The target is a phosphotyrosine protein phosphatase I domain-containing protein from a Syntrophobacteraceae bacterium.

Target sequence: MDEVQRKILFVCYGNACRSIMAEALARHYLGSSIQAASAGIAPLGHIPENTLLVLEELEVPSMGLHSKSIDAVPLDRFDCIINLSDMPLQAFIPRRFHDKVVDCHIQDPFGGSLDTYRKTRDLIEQVITNKLSGW

Starting nanobody, numbered sequentially along the chain: EVQLVESGGGLVQAGGSLRLSCAASGSTDGIEIMRWYRQAPGKQRELVASIDDEGIIYYVDSVKGRFTISRDNAENTLYLQMNSLKPEDTAVYYCWDIVDGPDIKTYWGQGTQVTVSS

Backbone model:
Amino acid sequence: MDEVQRKILFVCYGNACRSIMAEALARHYLGSSIQAASAGIAPLGHIPENTLLVLEELEVPSMGLHSKSIDAVPLDRFDCIINLSDMPLQAFIPRRFHDKVVDCHIQDPFGGSLDTYRKTRDLIEQVITNKLSGW
Amino acid sequence: EVQLVESGGGLVQAGGSLRLSCAASGSTDGIEIMRWYRQAPGKQRELVASIDDEGIIYYVDSVKGRFTISRDNAENTLYLQMNSLKPEDTAVYYCWDIVDGPDIKTYWGQGTQVTVSS
């Protein structure tokens, strides 16, 4: 029986909040059916404490997560690229990957309260569990 | 392989203007996206502006309305017109591109210094 794991890349602006949460949540809930990674258009270079705290509140592992540039990611290896930012991702990646892009804008919590981070986490969790489980 | 060489940096008073250029040479077929980044002392390198070969443009908020990115696809040259310069624009400015081939490759220039005095 052939078992094909879909490879999904989550992208936001900084790869510090939204796409980090998405990678962690997807790995946690769907890790038997997908391989998740994340990247940023302009990576922050570190993960804010609030991002890690809100994952820890749900006992979602965050080991191995780090902020990295979409330019360092082998886009040809992914089946789907989820754009969590409000930016036109097409301006940042080669045309042959544009058909892989699915826009799913989530408001950037950066600079907000811990509660803002929790709301972002919960919305991403809903996207992961409700919309991506059938991929 | 692509080589990127920036020019046009220098010292300018606040409120002034500079025009940066970046010449791409080598195996330049397949250059799709070109960008300007900048790195101020002690800070992470940050995106400034991006343009693709069809003229789709993005600017970060801090430079919108003051900077204009453009490119000449025939000469594979990238430009950044910087107006109304502020001391916080002081940085080394880097040219970057991505080449779409059998493997995706990205290239950086060596950078050009822009210093804006108050």
């Amino acid at each position: 029986m052939d078992e094909v794991q879909r490879k999904i890349l989550f992208v936001c602006y900084g790869n510090a909040c939204r796409s980090i949460m998405a990678e962690a949540l997807a790995r946690h809930y769907l890790g038997s059916s997908i391989q998740a990674a994340s990247a940023g258009i302009a990576p922050l270079g570190h993960i804010p404490e609030n991002t890690l705290l809100v994952l820890e509140e749900l006992e979602v592992p965050s080991m191995g997560l780090h902020s990295k540039s979409i330019d360092a990611v082998p886009l040809d290896r992914f089946d789907c690229i989820i754009n969590l930012s409000d930016m036109p991702l097409q301006a940042f990646i080669p045309r042959r990957f544009h058909d892989k892009v699915v826009d799913c804008h989530i408001q950037d919590p950066f600079g907000g309260s811990l509660d803002t981070y929790r709301k972002t986490r919960d919305l991403i969790e809903q996207v992961i569990t409700n919309k991506l489980s059938g991929w | 392989e692509v080589q990127l060489v920036e020019s046009g940096g220098g010292l300018v008073q606040a409120g002034g203007s500079l025009r940066l250029s970046c010449a791409a040479s080598g195996s330049t077929d397949g250059i799709e996206i070109m960008r300007w980044y900048r790195q101020a002392p002690g800070k992470q390198r940050e995106l400034v502006a991006s343009i693709d070969d069809e003229g789709i443009i993005y600017y970060v908020d801090s430079v919108k309305g003051r900077f204009t990115i453009s490119r000449d696809n025939a000469e594979n040259t990238l430009y950044l017109q910087m107006n109304s310069l502020k001391p916080e624009d002081t940085a080394v400015y880097y040219c970057w591109d991505i080449v779409d081939g059998p493997d995706i490759k990205t290239y950086w220039g060596q950078g050009t210094q822009v210093t804006v005095s108050s």

Every structure and every effect on binding described here is a computed prediction, not a measurement.

What does I98L, in the binder's CDR3, do to the starting design?

Result: Predicted affinity increases. Isoleucine and leucine both pack against target P94, so the contacts alone do not explain the gain. Leucine branches farther from the backbone and may fit the proline ring more comfortably. This variant becomes the incumbent, the best design so far and the basis for the next change.

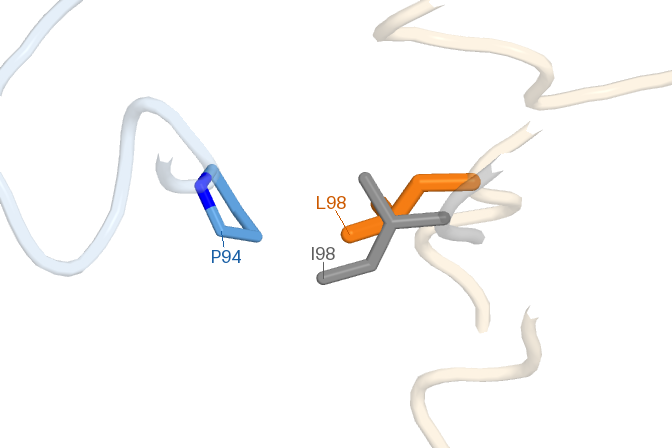
I98L beside target P94, with the old side chain gray, the new one orange and the target's residues blue. Throughout, dashed lines are the polar contacts of just the one model drawn; only those that persist from model to model count as bonds in the text.

How does I57T, in CDR2, compare with the incumbent?

Result: The two score about the same. Neither isoleucine nor the more polar threonine holds a steady contact with the target. Binder E32 loses its salt bridge to target R95, at no evident cost. The incumbent stays.

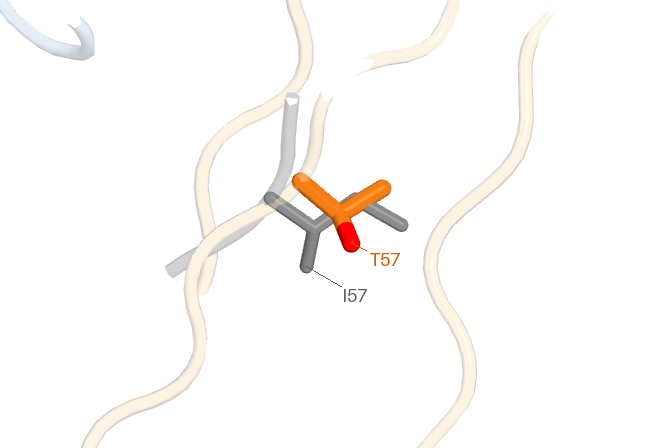
I57T, with no target residue close enough to be drawn.

What follows from shortening a CDR3 side chain with I104A?

Result: The change is predicted to diminish binding. Isoleucine packs against target R96 and F97, whereas alanine only grazes R96. Elsewhere, binder I56 gains packing on target A91, binder D100 on target P94, and the backbone of binder G101 forms a hydrogen bond to target R96. These gains apparently cannot make up for the lost nonpolar bulk, and I104 is kept.

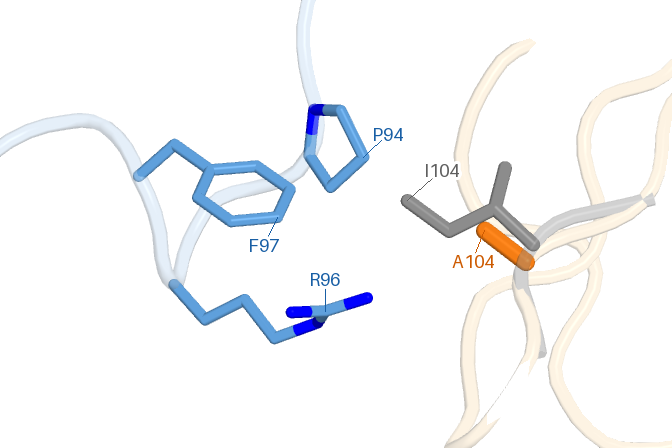
I104A with target P94, R96 and F97.

What is the effect of D52S, in CDR2?

Result: The variant scores far above the incumbent. Aspartate has no steady target contact, and serine only brushes target Q90 and A91. More happens nearby: binder I56 now packs on Q90 and A91, and binder Y58 on target Y13. A charged group is costly to bury without a partner, so a small neutral residue may let CDR2 settle closer to the target. D52S is carried forward alongside I98L.

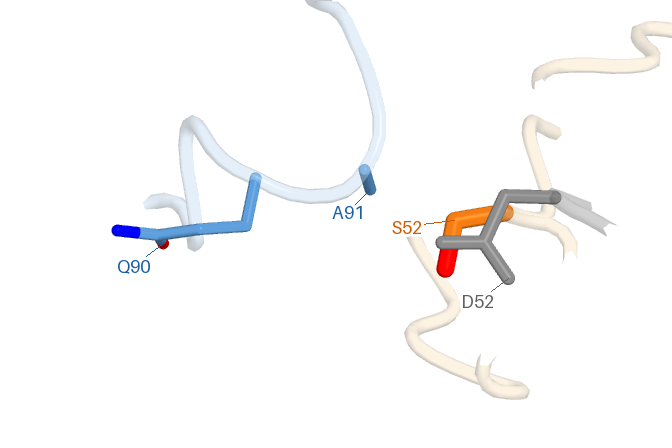
D52S with target Q90 and A91.

Does G55R, also in CDR2, alter the prediction?

Result: Predicted affinity is essentially unchanged. Like glycine, arginine finds no lasting partner on the target, which suggests that its long, charged side chain stays in solvent. Neighbouring binder E54 loses its salt bridge to target R95 without a clear penalty. The change is not retained.

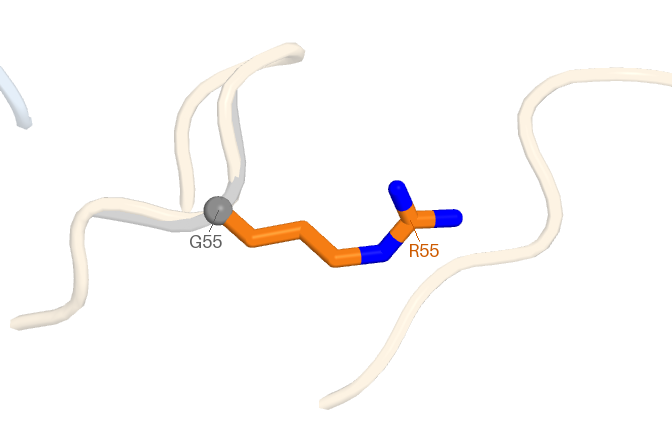
G55R, with no target residue near enough to show.

How does the design fare with L98F, in CDR3?

Result: The predicted effect is strongly negative. Phenylalanine still packs on target P94, as leucine does, but binder D100 and I104 both lose their packing on that proline. The rigid ring probably crowds a site that several CDR3 side chains share. Leucine remains.

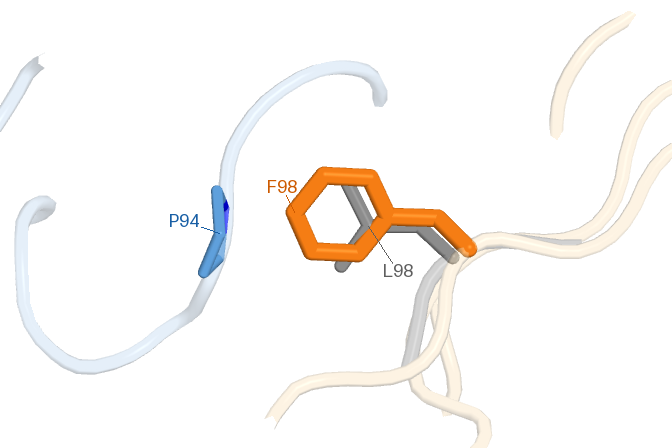
L98F beside target P94.

What happens when CDR2 takes E54Y?

Result: This variant scores below the incumbent. Glutamate forms a salt bridge with target R95; tyrosine instead packs on R95 and target H98 and hydrogen-bonds to H98. The new contacts bring no net benefit, perhaps because a bulky neutral ring suits the surroundings of this arginine less well than an acidic group does. E54 is kept.

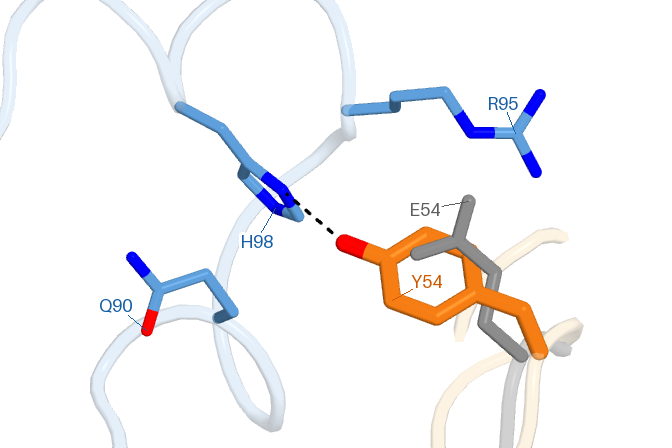
E54Y with target Q90, R95 and H98.

What does S50R, in CDR2, do?

Result: Predicted affinity decreases sharply. Serine hydrogen-bonds to the backbone of target A91 and packs on target F92. With arginine, the complex cannot be modelled with confidence, so its contacts cannot be interpreted. A likely explanation is that the snug space beside F92 has no room for so long a side chain. The incumbent stands.

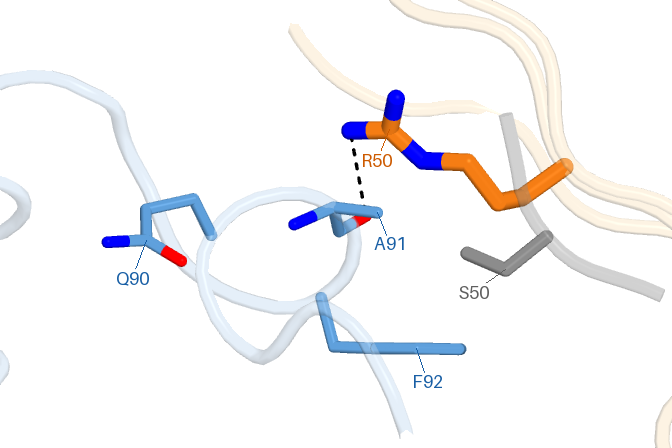
S50R with target Q90, A91 and F92.

What comes of removing a CDR2 side chain with Y58G?

Result: The change is predicted to boost binding. Tyrosine packs on target Y13, M87 and F92, while glycine makes only glancing contact with target M87, A91 and F92. Meanwhile, V60 in the binder's framework comes to pack on Y13. Removing the ring may allow a closer approach that is worth more than the ring's own contacts. The new incumbent carries I98L, D52S and Y58G.

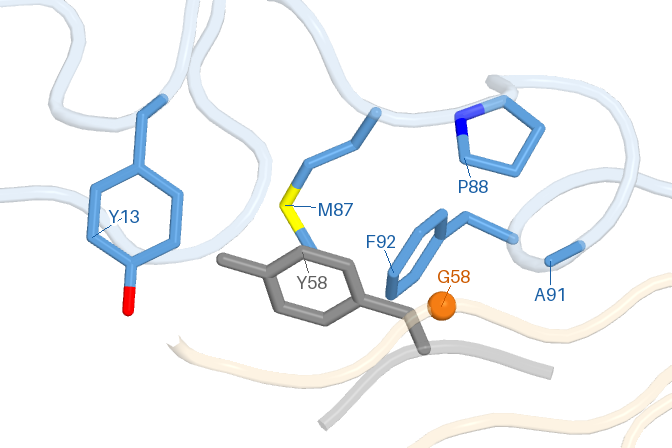
Y58G with target Y13, M87, P88, A91 and F92.

Where does I57Q, in CDR2, stand against this incumbent?

Result: It scores about level. Isoleucine now lightly touches target P88 and A91, and glutamine does the same, so the polarity of this peripheral residue seems to matter little. Binder E32 loses packing on target R95, and binder I104 on target P94, without shifting the outcome. I57 stays.

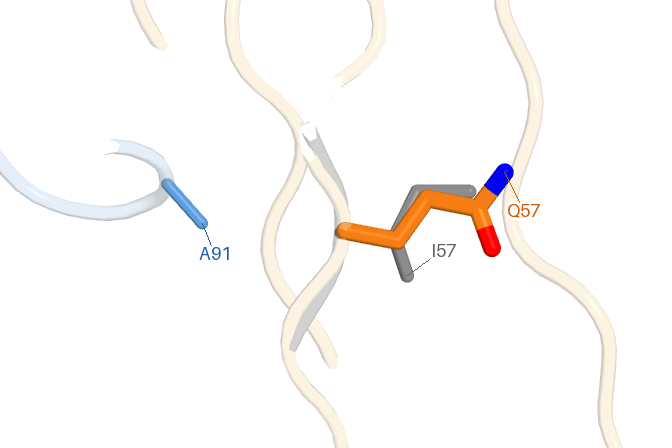
I57Q near target A91.

What is predicted for R35N, in CDR1?

Result: The variant scores far below the incumbent. Arginine makes a salt bridge with target D71 and a hydrogen bond to the backbone of target F92, linking two separate stretches of the target chain. Asparagine has no steady target contact. Although it can form hydrogen bonds, it is uncharged and presumably too short to reach these partners. R35 is retained.

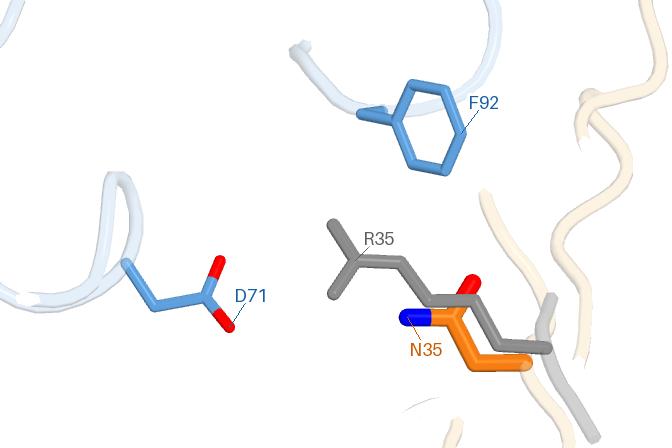
R35N with target D71 and F92.

How does the design respond to G58T, in CDR2?

Result: Predicted affinity decreases. Threonine packs on target M87 and F92, which glycine only skims, but binder V60 loses its packing on target Y13. That contact is also absent with tyrosine at position 58. Both comparisons suggest that a side chain here holds this part of the binder away from the target. Glycine stays.

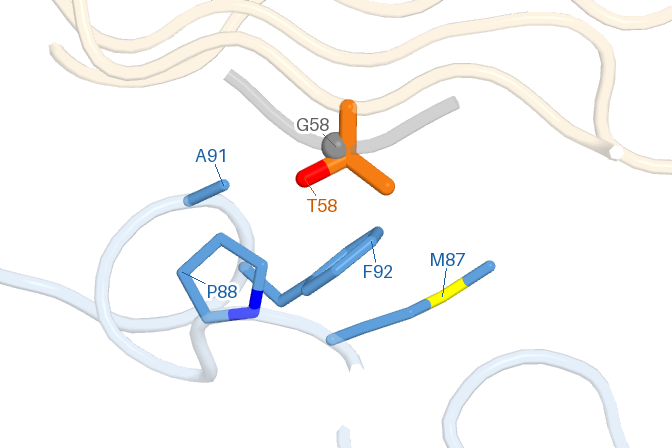
G58T with target M87, P88, A91 and F92.

What about I57V, in the same loop?

Result: The predicted effect is neutral. Valine, one carbon smaller, keeps isoleucine's faint contact with target P88 and A91. Together with the threonine and glutamine variants, this suggests that position 57 contributes little through its side chain. The incumbent is unchanged.

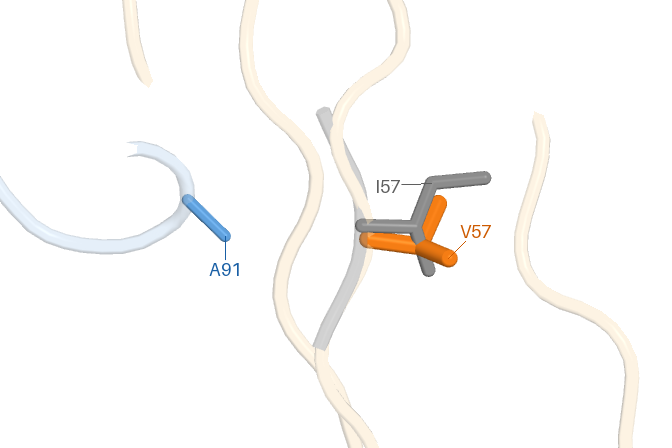
I57V near target A91.

How does I104V, in CDR3, compare?

Result: Predicted affinity holds about steady. In the incumbent, isoleucine packs on target P94 and F97; valine merely brushes target R96. Alanine gives a similar contact pattern yet scores below its own, earlier incumbent, so the contacts do not explain the difference. Valine may keep enough branched, nonpolar bulk to support the loop. I104 remains.

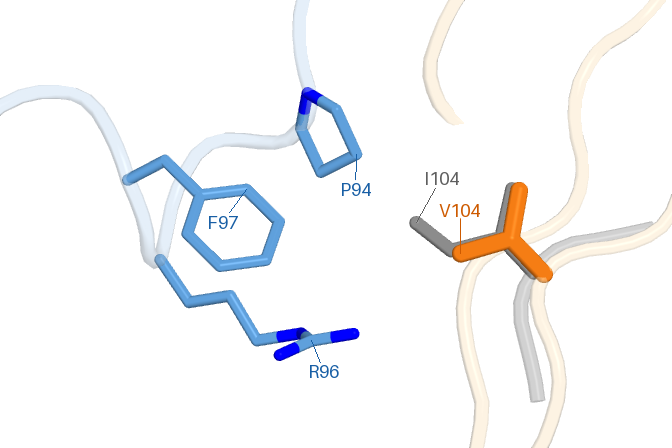
I104V with target P94, R96 and F97.

What does the change S50Q bring to CDR2?

Result: It is predicted to diminish binding greatly. Glutamine packs on target A91 and F92 but lacks serine's hydrogen bond to the A91 backbone. Binder I104 gains packing on target R96, while binder I56 loses it on target Q90 and binder D100 on target P94. Since neutral glutamine and charged arginine both fare poorly, excess size and the loss of serine's well-placed hydroxyl are the likely common causes. S50 is kept.

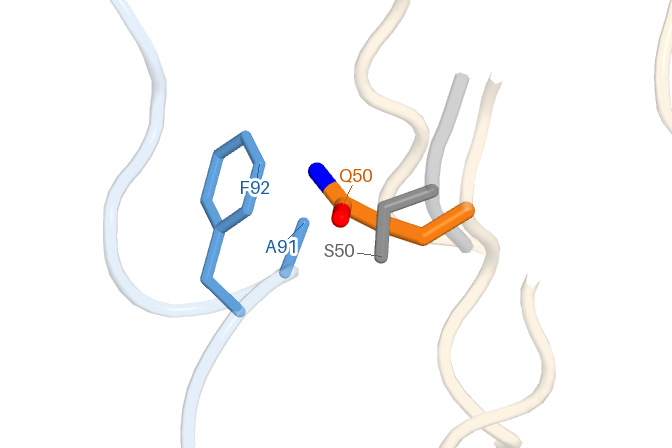
S50Q with target A91 and F92.

What is the effect of E54D, in CDR2?

Result: The variant scores on a par with the incumbent. The shorter aspartate gives up glutamate's salt bridge and only grazes target R95. Binder E32 also loses packing on R95, and binder I104 on target P94. As with G55R, the bridge from position 54 appears dispensable. The contrast with tyrosine suggests that keeping a negative charge nearby, or avoiding bulk, is enough. The change is not adopted.

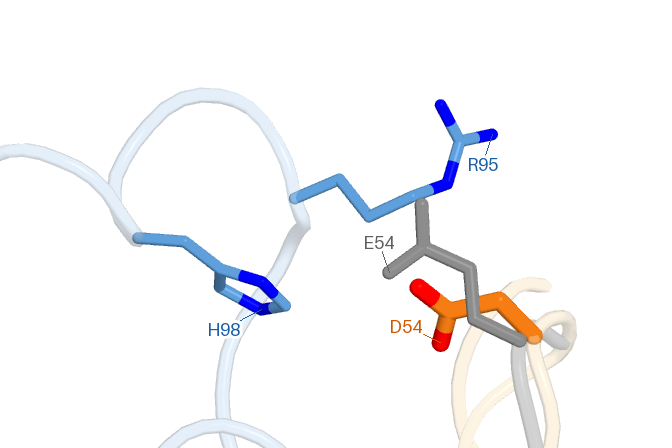
E54D with target R95 and H98.

How does R35L, in CDR1, fare?

Result: The predicted effect is negative. Leucine packs on target F92, and binder I33 gains packing on target A91, but arginine's salt bridge to target D71 and hydrogen bond to the F92 backbone are gone. The drop is smaller than with asparagine, plausibly because nonpolar packing recovers part of the loss. R35 stays.

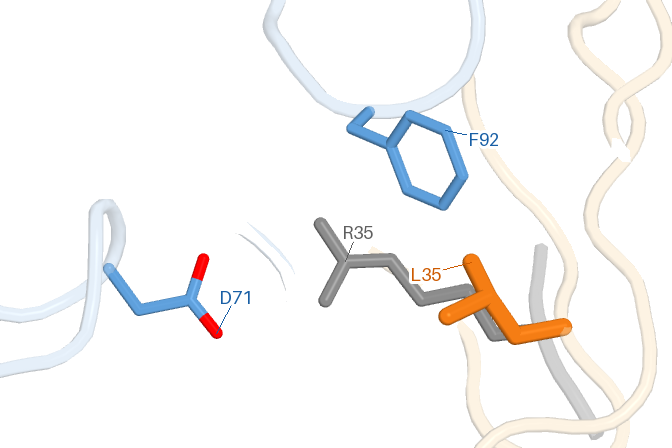
R35L with target D71 and F92.

The best design overall carries D52S, Y58G and I98L. It scores far above the starting nanobody, and its interface is predicted with confidence.

Final sequence: EVQLVESGGGLVQAGGSLRLSCAASGSTDGIEIMRWYRQAPGKQRELVASISDEGIIGYVDSVKGRFTISRDNAENTLYLQMNSLKPEDTAVYYCWDLVDGPDIKTYWGQGTQVTVSS

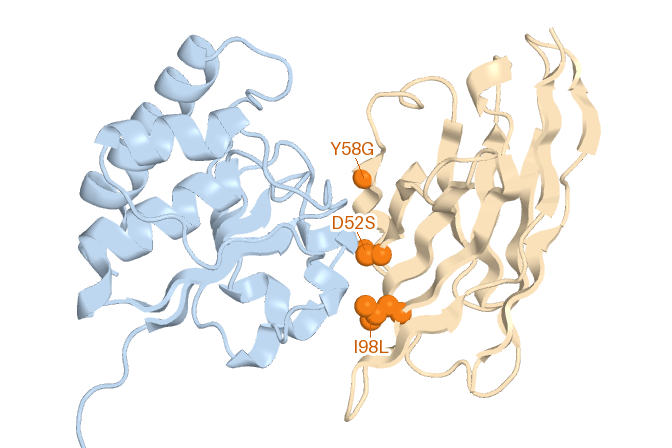
The whole final complex, with the target pale blue, the binder pale orange and the side chains that differ from the start as orange spheres.

What, then, does this target want from a binder? The predictions favor a close fit around target A91 and F92, supported by charge pairing. Binder R35 has the length and positive charge to engage both target D71 and the F92 backbone, while binder S50 is small enough to sit against F92 and hydrogen-bond to the A91 backbone. Shorter, uncharged replacements at 35 and long side chains at 50 are best avoided. Binder I33 and L47 also pack on F92, and binder W96 on D71, though no variant tests them.

In CDR2, the predictions favor serine over aspartate at 52 and glycine over tyrosine or threonine at 58. These choices go with binder I56 lying against target P88, Q90 and A91, and binder V60 against target Y13. Positions 55 and 57 tolerate the changes tried but gain nothing from them.

Around target P94 and F97, medium-sized aliphatic side chains are favored: leucine at binder position 98, and isoleucine or valine at 104. Phenylalanine at 98 appears too large, and alanine at 104 too small. The basic part of the target is met by acidic residues, with binder E32, D53 and E54 paired with target R95, and binder D100 with target R96. Of these, only position 54 is varied, and there the predictions favor either acid over tyrosine, even though tyrosine reaches more of the target.